The site on this target, an Asp23/Gls24 family envelope stress response protein from Atribacterota, poses a mixed chemical problem. It combines a β-strand, with backbone groups available for hydrogen bonding, and helices and loops where hydrophobic side chains lie among charged ones. A partner has to cover the nonpolar surface while compensating the polar groups it takes out of water.

Target sequence: MKGCEVLLEEGKVTYSFRVLQKLIECLLQSIPGVESLEKNREESIRLDARGDLLSVNLFLILTLERRVPETAWEIQKRVKEKIEKETALRVDHINIYVQGFATGHLSSFSLQGVLKT

Starting binder, a 92-residue miniprotein: DELIEELKALLEELPTSSPDEAEDAFNEILKAAVEVIEEEDDEETEELLEMFAELMSEAFKIIAPYKKMGFVEVYFRKKKKKIPLYIRTFSQ

Structure prediction before any mutation:
Amino acid sequence: MKGCEVLLEEGKVTYSFRVLQKLIECLLQSIPGVESLEKNREESIRLDARGDLLSVNLFLILTLERRVPETAWEIQKRVKEKIEKETALRVDHINIYVQGFATGHLSSFSLQGVLKT
Amino acid sequence: DELIEELKALLEELPTSSPDEAEDAFNEILKAAVEVIEEEDDEETEELLEMFAELMSEAFKIIAPYKKMGFVEVYFRKKKKKIPLYIRTFSQ
């Protein structure tokens, strides 16, 4: 059984990694720009905890139809907010490993807009 | 050739970009990298991908402080290449 424990005034609270992984997976389904987990919940949402400090590693497929840094920021923001709101845990790191992209709508490539900066 | 010269010019100009401009640049360079990866594996493709990775890394250094982002790493399956990104830890 993998999980973490938090001491409260009223006693110990144990958070199962399986429950946290499901919480994160459901949240990711609502974030624009996230196509899917790379593989499955257990392999693509990897948790590490030290006391009440949780680190999250996400292995994802994203879409190129949105700005990837914006999608990554939204993931980190919402995952941190959700965990800290629903548990007594604090989030240390949320690392995002983009394993690939949904390539459905790659239109013409252009560097001209970039070079004008 | 011409593309390489454009990338070199962009690398020199990128540090003066705004965070929003850097975000646009990151994504356009990423789209270009994805298209190049679909080509055959040769030495010129490898050099080009390394330049894309450097450009995306420099752009991310501009973006990450303003968004307070953690670590983000992009992995290209076909070539198993990682594009180095700016790493920032949440030590708050």

All structures here are predicted, and each outcome reflects a computed assessment of the interface rather than a measurement. Every round is compared with the reference, the best design up to that point.

In the starting model, the binder's second helix sets Phe26 and Leu30 against the target's Val68 and its neighbors, while Asp20, Glu23 and Asp24 form salt bridges with the target's Arg67. The first helix meets the target's C-terminal tail, and the first strand pairs with the target's backbone at Ile96 and Val98.

Round 1 changes the binder's Ile83 to Leu, and the calculation is indifferent. Neither isomer makes steady contact with the target from this spot in the second strand, so moving a methyl branch has little to act on. The starting design remains the reference.

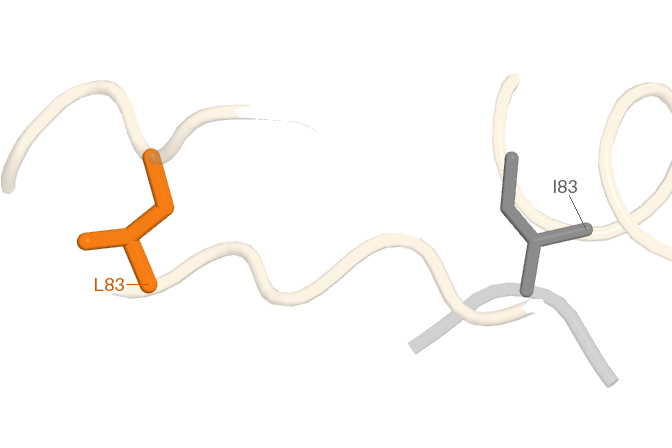
Ile83 to Leu, with the old binder overlaid on the new pose, the old side chain gray and the new one orange; target residues, blue in these views, are too distant to appear. In every panel, a dashed line is a polar contact in that particular model; the text follows the consensus of the predictions, so the two can differ.

Round 2 combines Glu13 to Gln with Thr89 to Asn, a pair strongly favored by the calculation. Glu13, in the first helix, had no steady partner. Gln13 hydrogen-bonds to the backbone of the target's Val114 and Lys116 and rests against Leu115 and Lys116. An amide can donate hydrogen bonds where a carboxylate only accepts them, which may help it hold the tail. In the second strand, Thr89 grazed the target's His93, and Asn89 has no lasting contact. The contacts point to Gln13, but neither replacement is tested alone. Both enter the new reference.

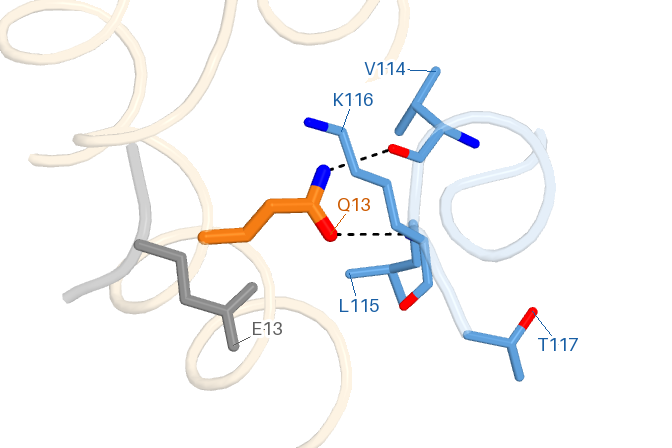
Glu13 to Gln beside the target's Val114, Leu115, Lys116 and Thr117.

In round 3, Tyr86 to Ile is disfavored. Neither side chain at this second-strand position engages the target steadily, and the contacts offer no explanation.

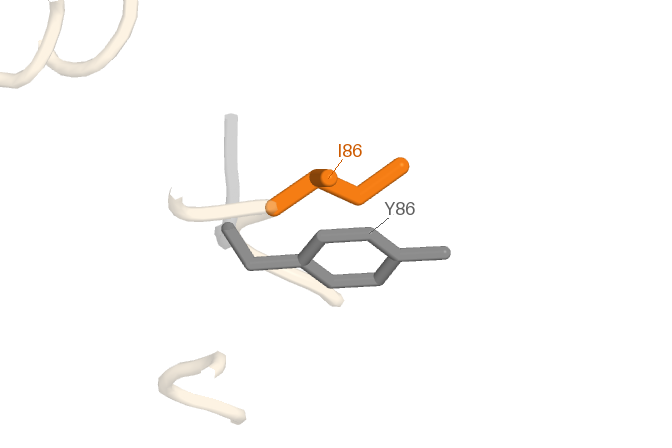
Tyr86 to Ile, with no target residue near enough to show.

The calculation disfavors Arg77 to Tyr in round 4. From the binder's first strand, the arginine formed a salt bridge with the target's Glu38, whereas the tyrosine only brushes Gln99. A charge pair is given up for very little, which probably accounts for the result.

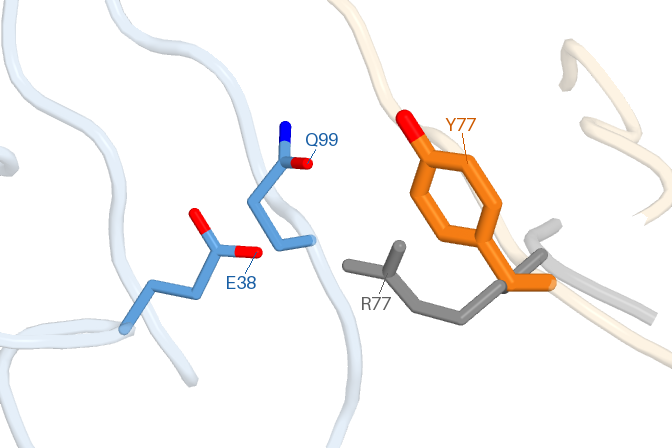
Arg77 to Tyr with the target's Glu38 and Gln99.

Round 5 makes two replacements, Asn27 to Asp and Lys68 to Val, and together they are disfavored. Asn27, in the second helix, hydrogen-bonded to the backbone of the target's Arg66 and Val68. Aspartate still lies against Arg67 but loses those bonds, as expected if they need an amide donor. The binder's loop position 68 only skims the target's Trp73 and Gln76 with either side chain. The lost bonds are the likelier cause, though the two effects are not separated.

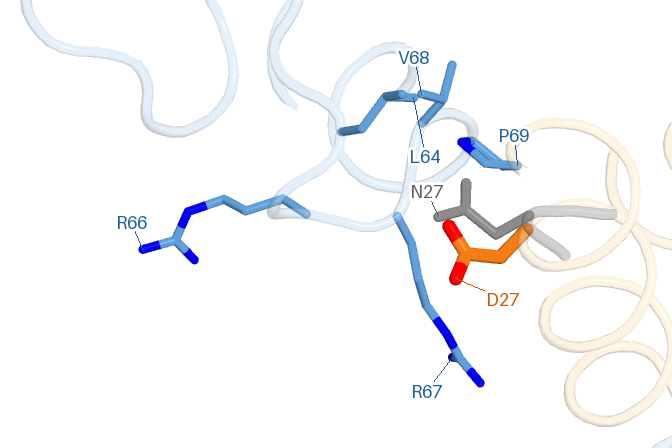
Asn27 to Asp among the target's Leu64, Arg66, Arg67, Val68 and Pro69.

Leu3 to Lys, in round 6, is disfavored by the calculation. The leucine, near the start of the first helix, lightly touched the target's Phe109 and Leu111. Lysine makes no steady contact, and the binder's Glu6 also leaves Leu111. Even the rim of this hydrophobic patch seems to suit a nonpolar neighbor better than a charge.

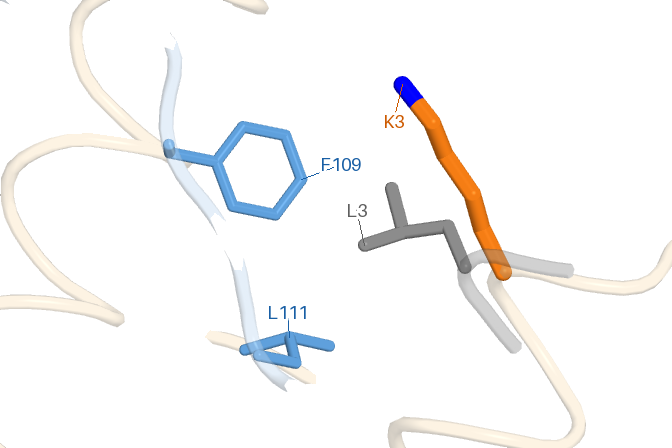
Leu3 to Lys near the target's Phe109 and Leu111.

Round 7 takes Gln13 to Arg, which the calculation disfavors. Arginine bonds to the backbone of the target's Leu115, but glutamine's bonds to Val114 and Lys116 and its packing along the tail disappear, as does the salt bridge from the binder's Glu21 to Lys116. Donating hydrogen bonds is apparently not enough: the shorter, neutral amide seems to fit here better than either charged residue.

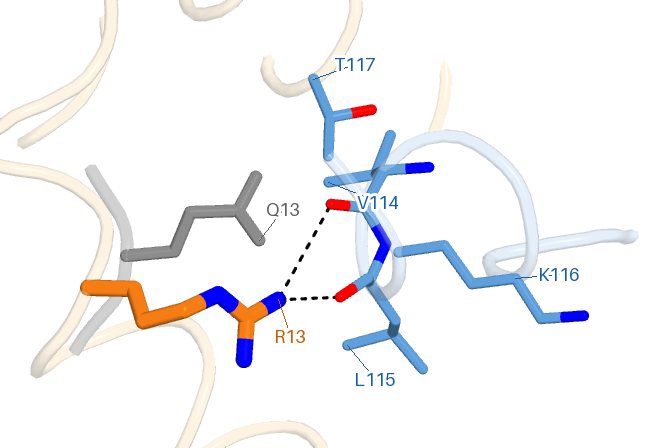
Gln13 to Arg alongside the target's Val114, Leu115, Lys116 and Thr117.

In round 8, Leu30 to Phe is heavily disfavored. Leucine sat in the middle of the second helix against the target's Leu64, Val68 and Phe101. With phenylalanine, the prediction finds no reliable arrangement of the complex, so its contacts cannot be read. A plausible inference is that the rigid ring is too bulky for this hollow.

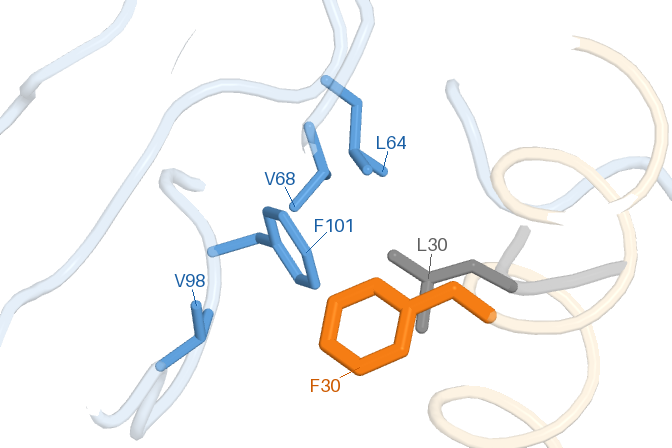
Leu30 to Phe with the target's Leu64, Val68, Val98 and Phe101.

Round 9 brings Glu28 to Ile, and the replacement is disfavored. Both side chains reach from the second helix to the target's Val114, but only glutamate also hydrogen-bonds to the backbone of Ser110. Added hydrophobicity does not appear to make up for that polar link.

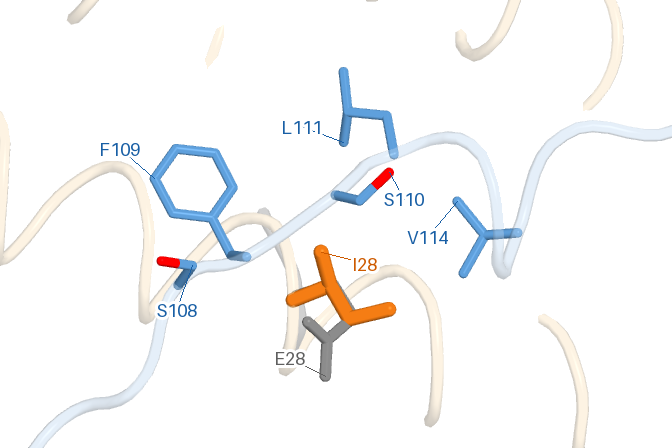
Glu28 to Ile near the target's Ser108 to Leu111 segment and Val114.

Phe26 to Trp and Glu28 to Ser come together in round 10 and are strongly disfavored. Tryptophan covers the target's Val68 and Pro69, as phenylalanine did, while the binder's Asn27 loses its bond to Arg66 and Ile63 leaves Pro69, perhaps through crowding. Serine, like isoleucine, lacks the bond to Ser110, and it scarcely reaches Leu111 and Val114. Either replacement, or both, could be responsible.

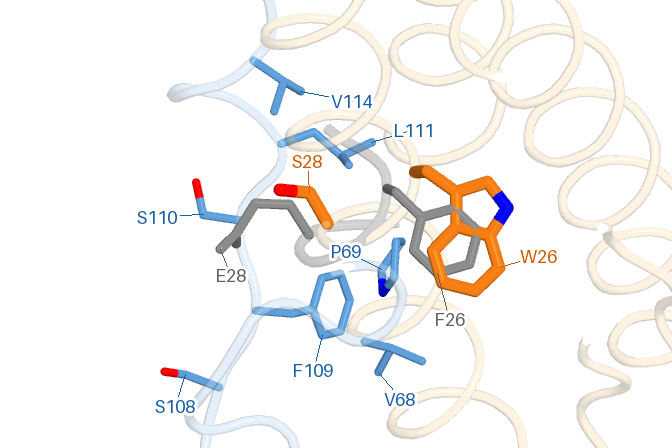
Phe26 to Trp and Glu28 to Ser, with the target's Val68, Pro69, Ser108 to Leu111 and Val114.

For round 11, Pro84 to Lys is favored by the calculation. Proline had no steady contact, whereas lysine lies against the target's Gln99 and hydrogen-bonds to it. The pose also shifts: the binder's Ile83 reaches Phe101 and Thr16 bonds to Lys116, although Glu6 loses Leu111 and Gln112, and Asn27 loses Arg66. Removing proline restores a backbone NH in the second strand, so the gain may owe as much to the backbone as to the side chain. This design becomes the reference.

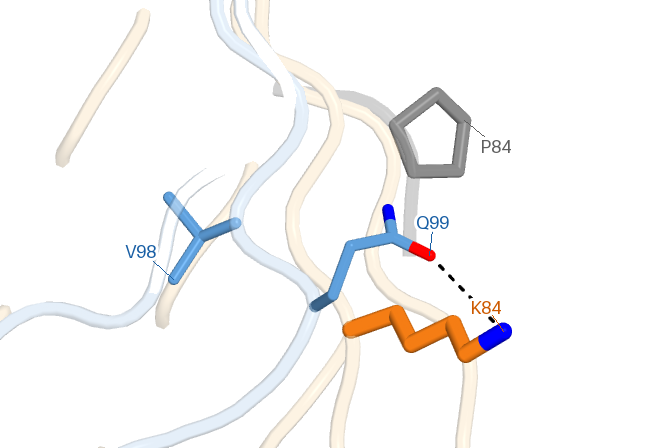
Pro84 to Lys by the target's Val98 and Gln99, with the old binder overlaid on the new pose.

Round 12, Arg88 to His, is essentially neutral and is not kept. Both second-strand side chains make only glancing contact with the target's Asn95 and Tyr97, leaving little to distinguish them.

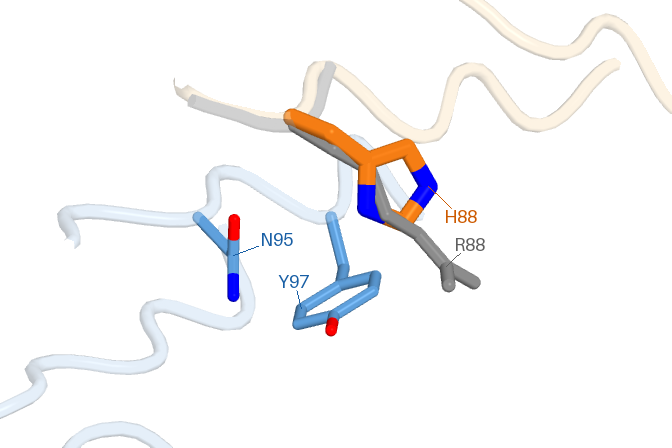
Arg88 to His near the target's Asn95 and Tyr97.

In round 13, the calculation disfavors Ile63 to Val. This third-helix position meets the target's Pro69 either way, but valine is a carbon shorter and may fill the space less well. A backbone hydrogen bond between the binder's Asn89 and the target's Asn95 is lost too.

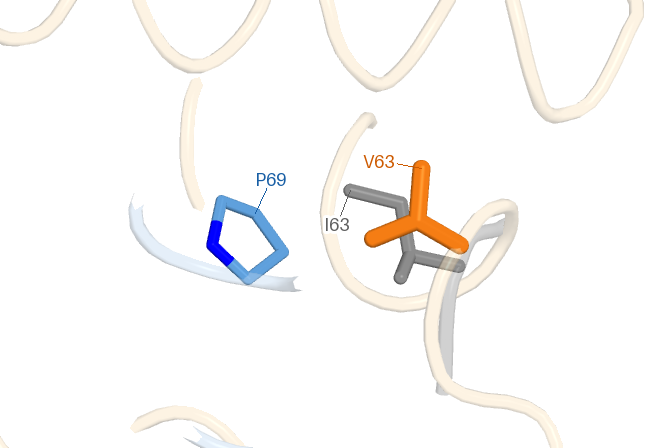
Ile63 to Val against the target's Pro69.

Round 14 returns to Ile83 to Leu, which is neither favored nor disfavored. In the shifted pose, both isomers lean on the target's Phe101, and the contact seems insensitive to their branching. Isoleucine stays.

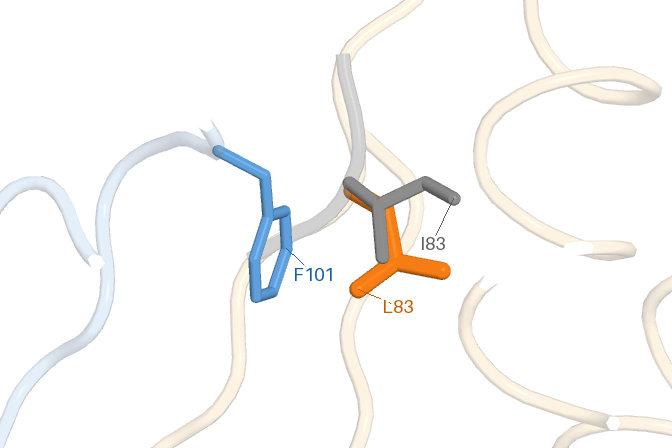
Ile83 to Leu beside the target's Phe101.

Glu35 to Lys makes no appreciable difference in round 15. Glutamate, in the second helix, sat at the fringe of the target's Ser107, Ser108 and Phe109, and lysine settles against Phe109. That uncharged stretch shows no evident preference for either sign, and the reference stands.

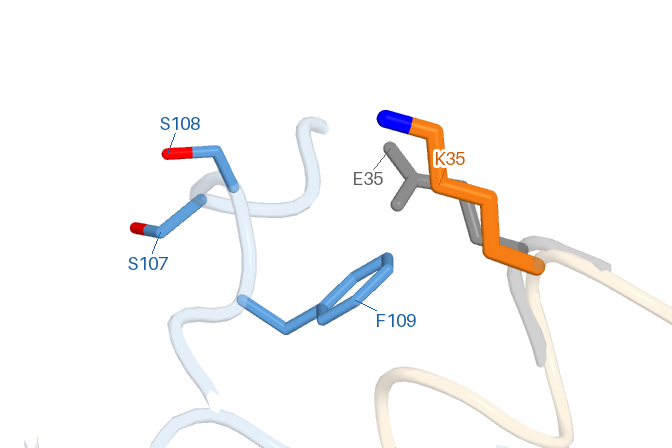
Glu35 to Lys with the target's Ser107, Ser108 and Phe109.

In round 16, Glu6 to Gln leaves the assessment about level and is not carried forward. The first-helix side chain keeps its contact with the target's Leu115 and adds Leu111. Its role here is packing, which an acid and an amide of similar size can presumably serve equally.

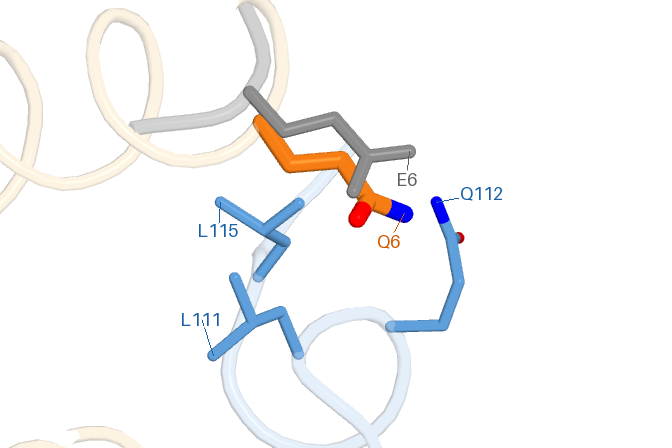
Glu6 to Gln near the target's Leu111, Gln112 and Leu115.

Round 17 changes Asn89 to Leu, and the calculation favors it. By this stage Asn89 was hydrogen-bonding to the target's Gln76 and, through the backbone, to Asn95. Leucine instead nestles against Ala72 and Ile96 and pairs backbone to backbone with Ile96. The binder's Val34 gains Phe101 and Phe60 gains Pro69, while Ile83 leaves Phe101 and Lys84 gives up its earlier contacts with Gln99, bonding to that residue's backbone instead. Burying a nonpolar side chain between the target's helix and strand probably stabilizes the pairing. The replacement is kept.

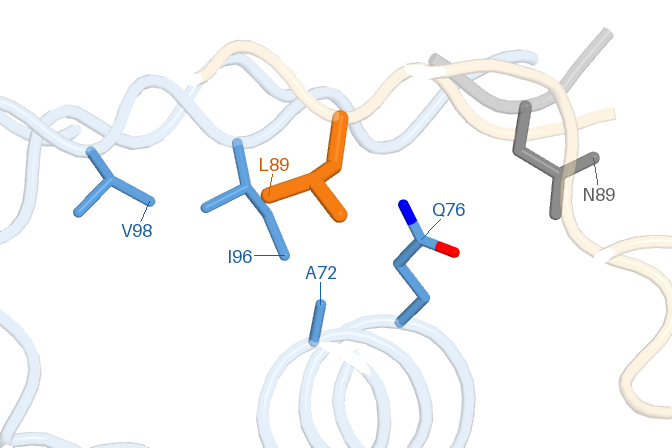
Asn89 to Leu among the target's Ala72, Gln76, Ile96 and Val98, with the old binder overlaid on the new pose.

This design, carrying Gln13, Lys84 and Leu89, is the best overall. It is strongly favored over the start, and its interface is predicted with confidence. The binder's second strand now pairs with the target's strand, in place of the first.

Final binder: DELIEELKALLEQLPTSSPDEAEDAFNEILKAAVEVIEEEDDEETEELLEMFAELMSEAFKIIAPYKKMGFVEVYFRKKKKKIKLYIRLFSQ

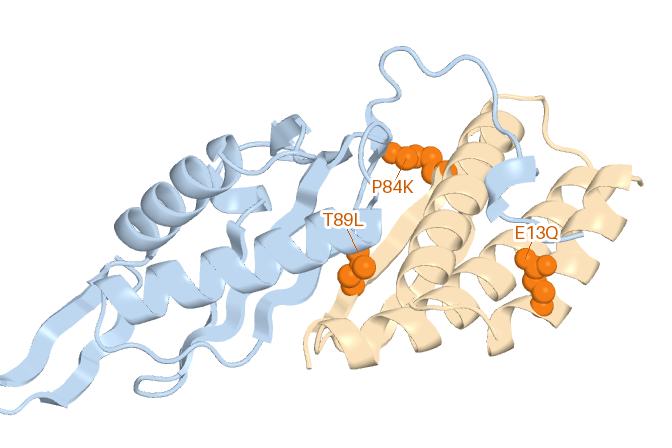
The final complex, with the target pale blue, the binder pale orange and side chains that differ from the start as orange spheres.

The predictions favor a binder that pairs a strand with the target's Ile94 to Gln99, with lysine rather than proline at binder position 84 and leucine at 89 facing Ala72 and Ile96. Around the target's Leu64, Val68, Pro69 and Phe101, they favor closely sized hydrophobic residues: the binder's Phe26, Leu30 and Ile63. The amides of Gln13 and Asn27 suit the target's exposed backbone, while acidic residues at 20, 21, 23 and 24 meet its Arg67 and Lys116. Binder positions 6, 35, 83 and 88 tolerate the alternatives tried. The models argue against extra bulk at 30, a shorter side chain at 63, a charge at 3 or 13 and probably 27, and removing a polar link, such as those made by Glu28 and by Arg77 in the earlier pose, without supplying another.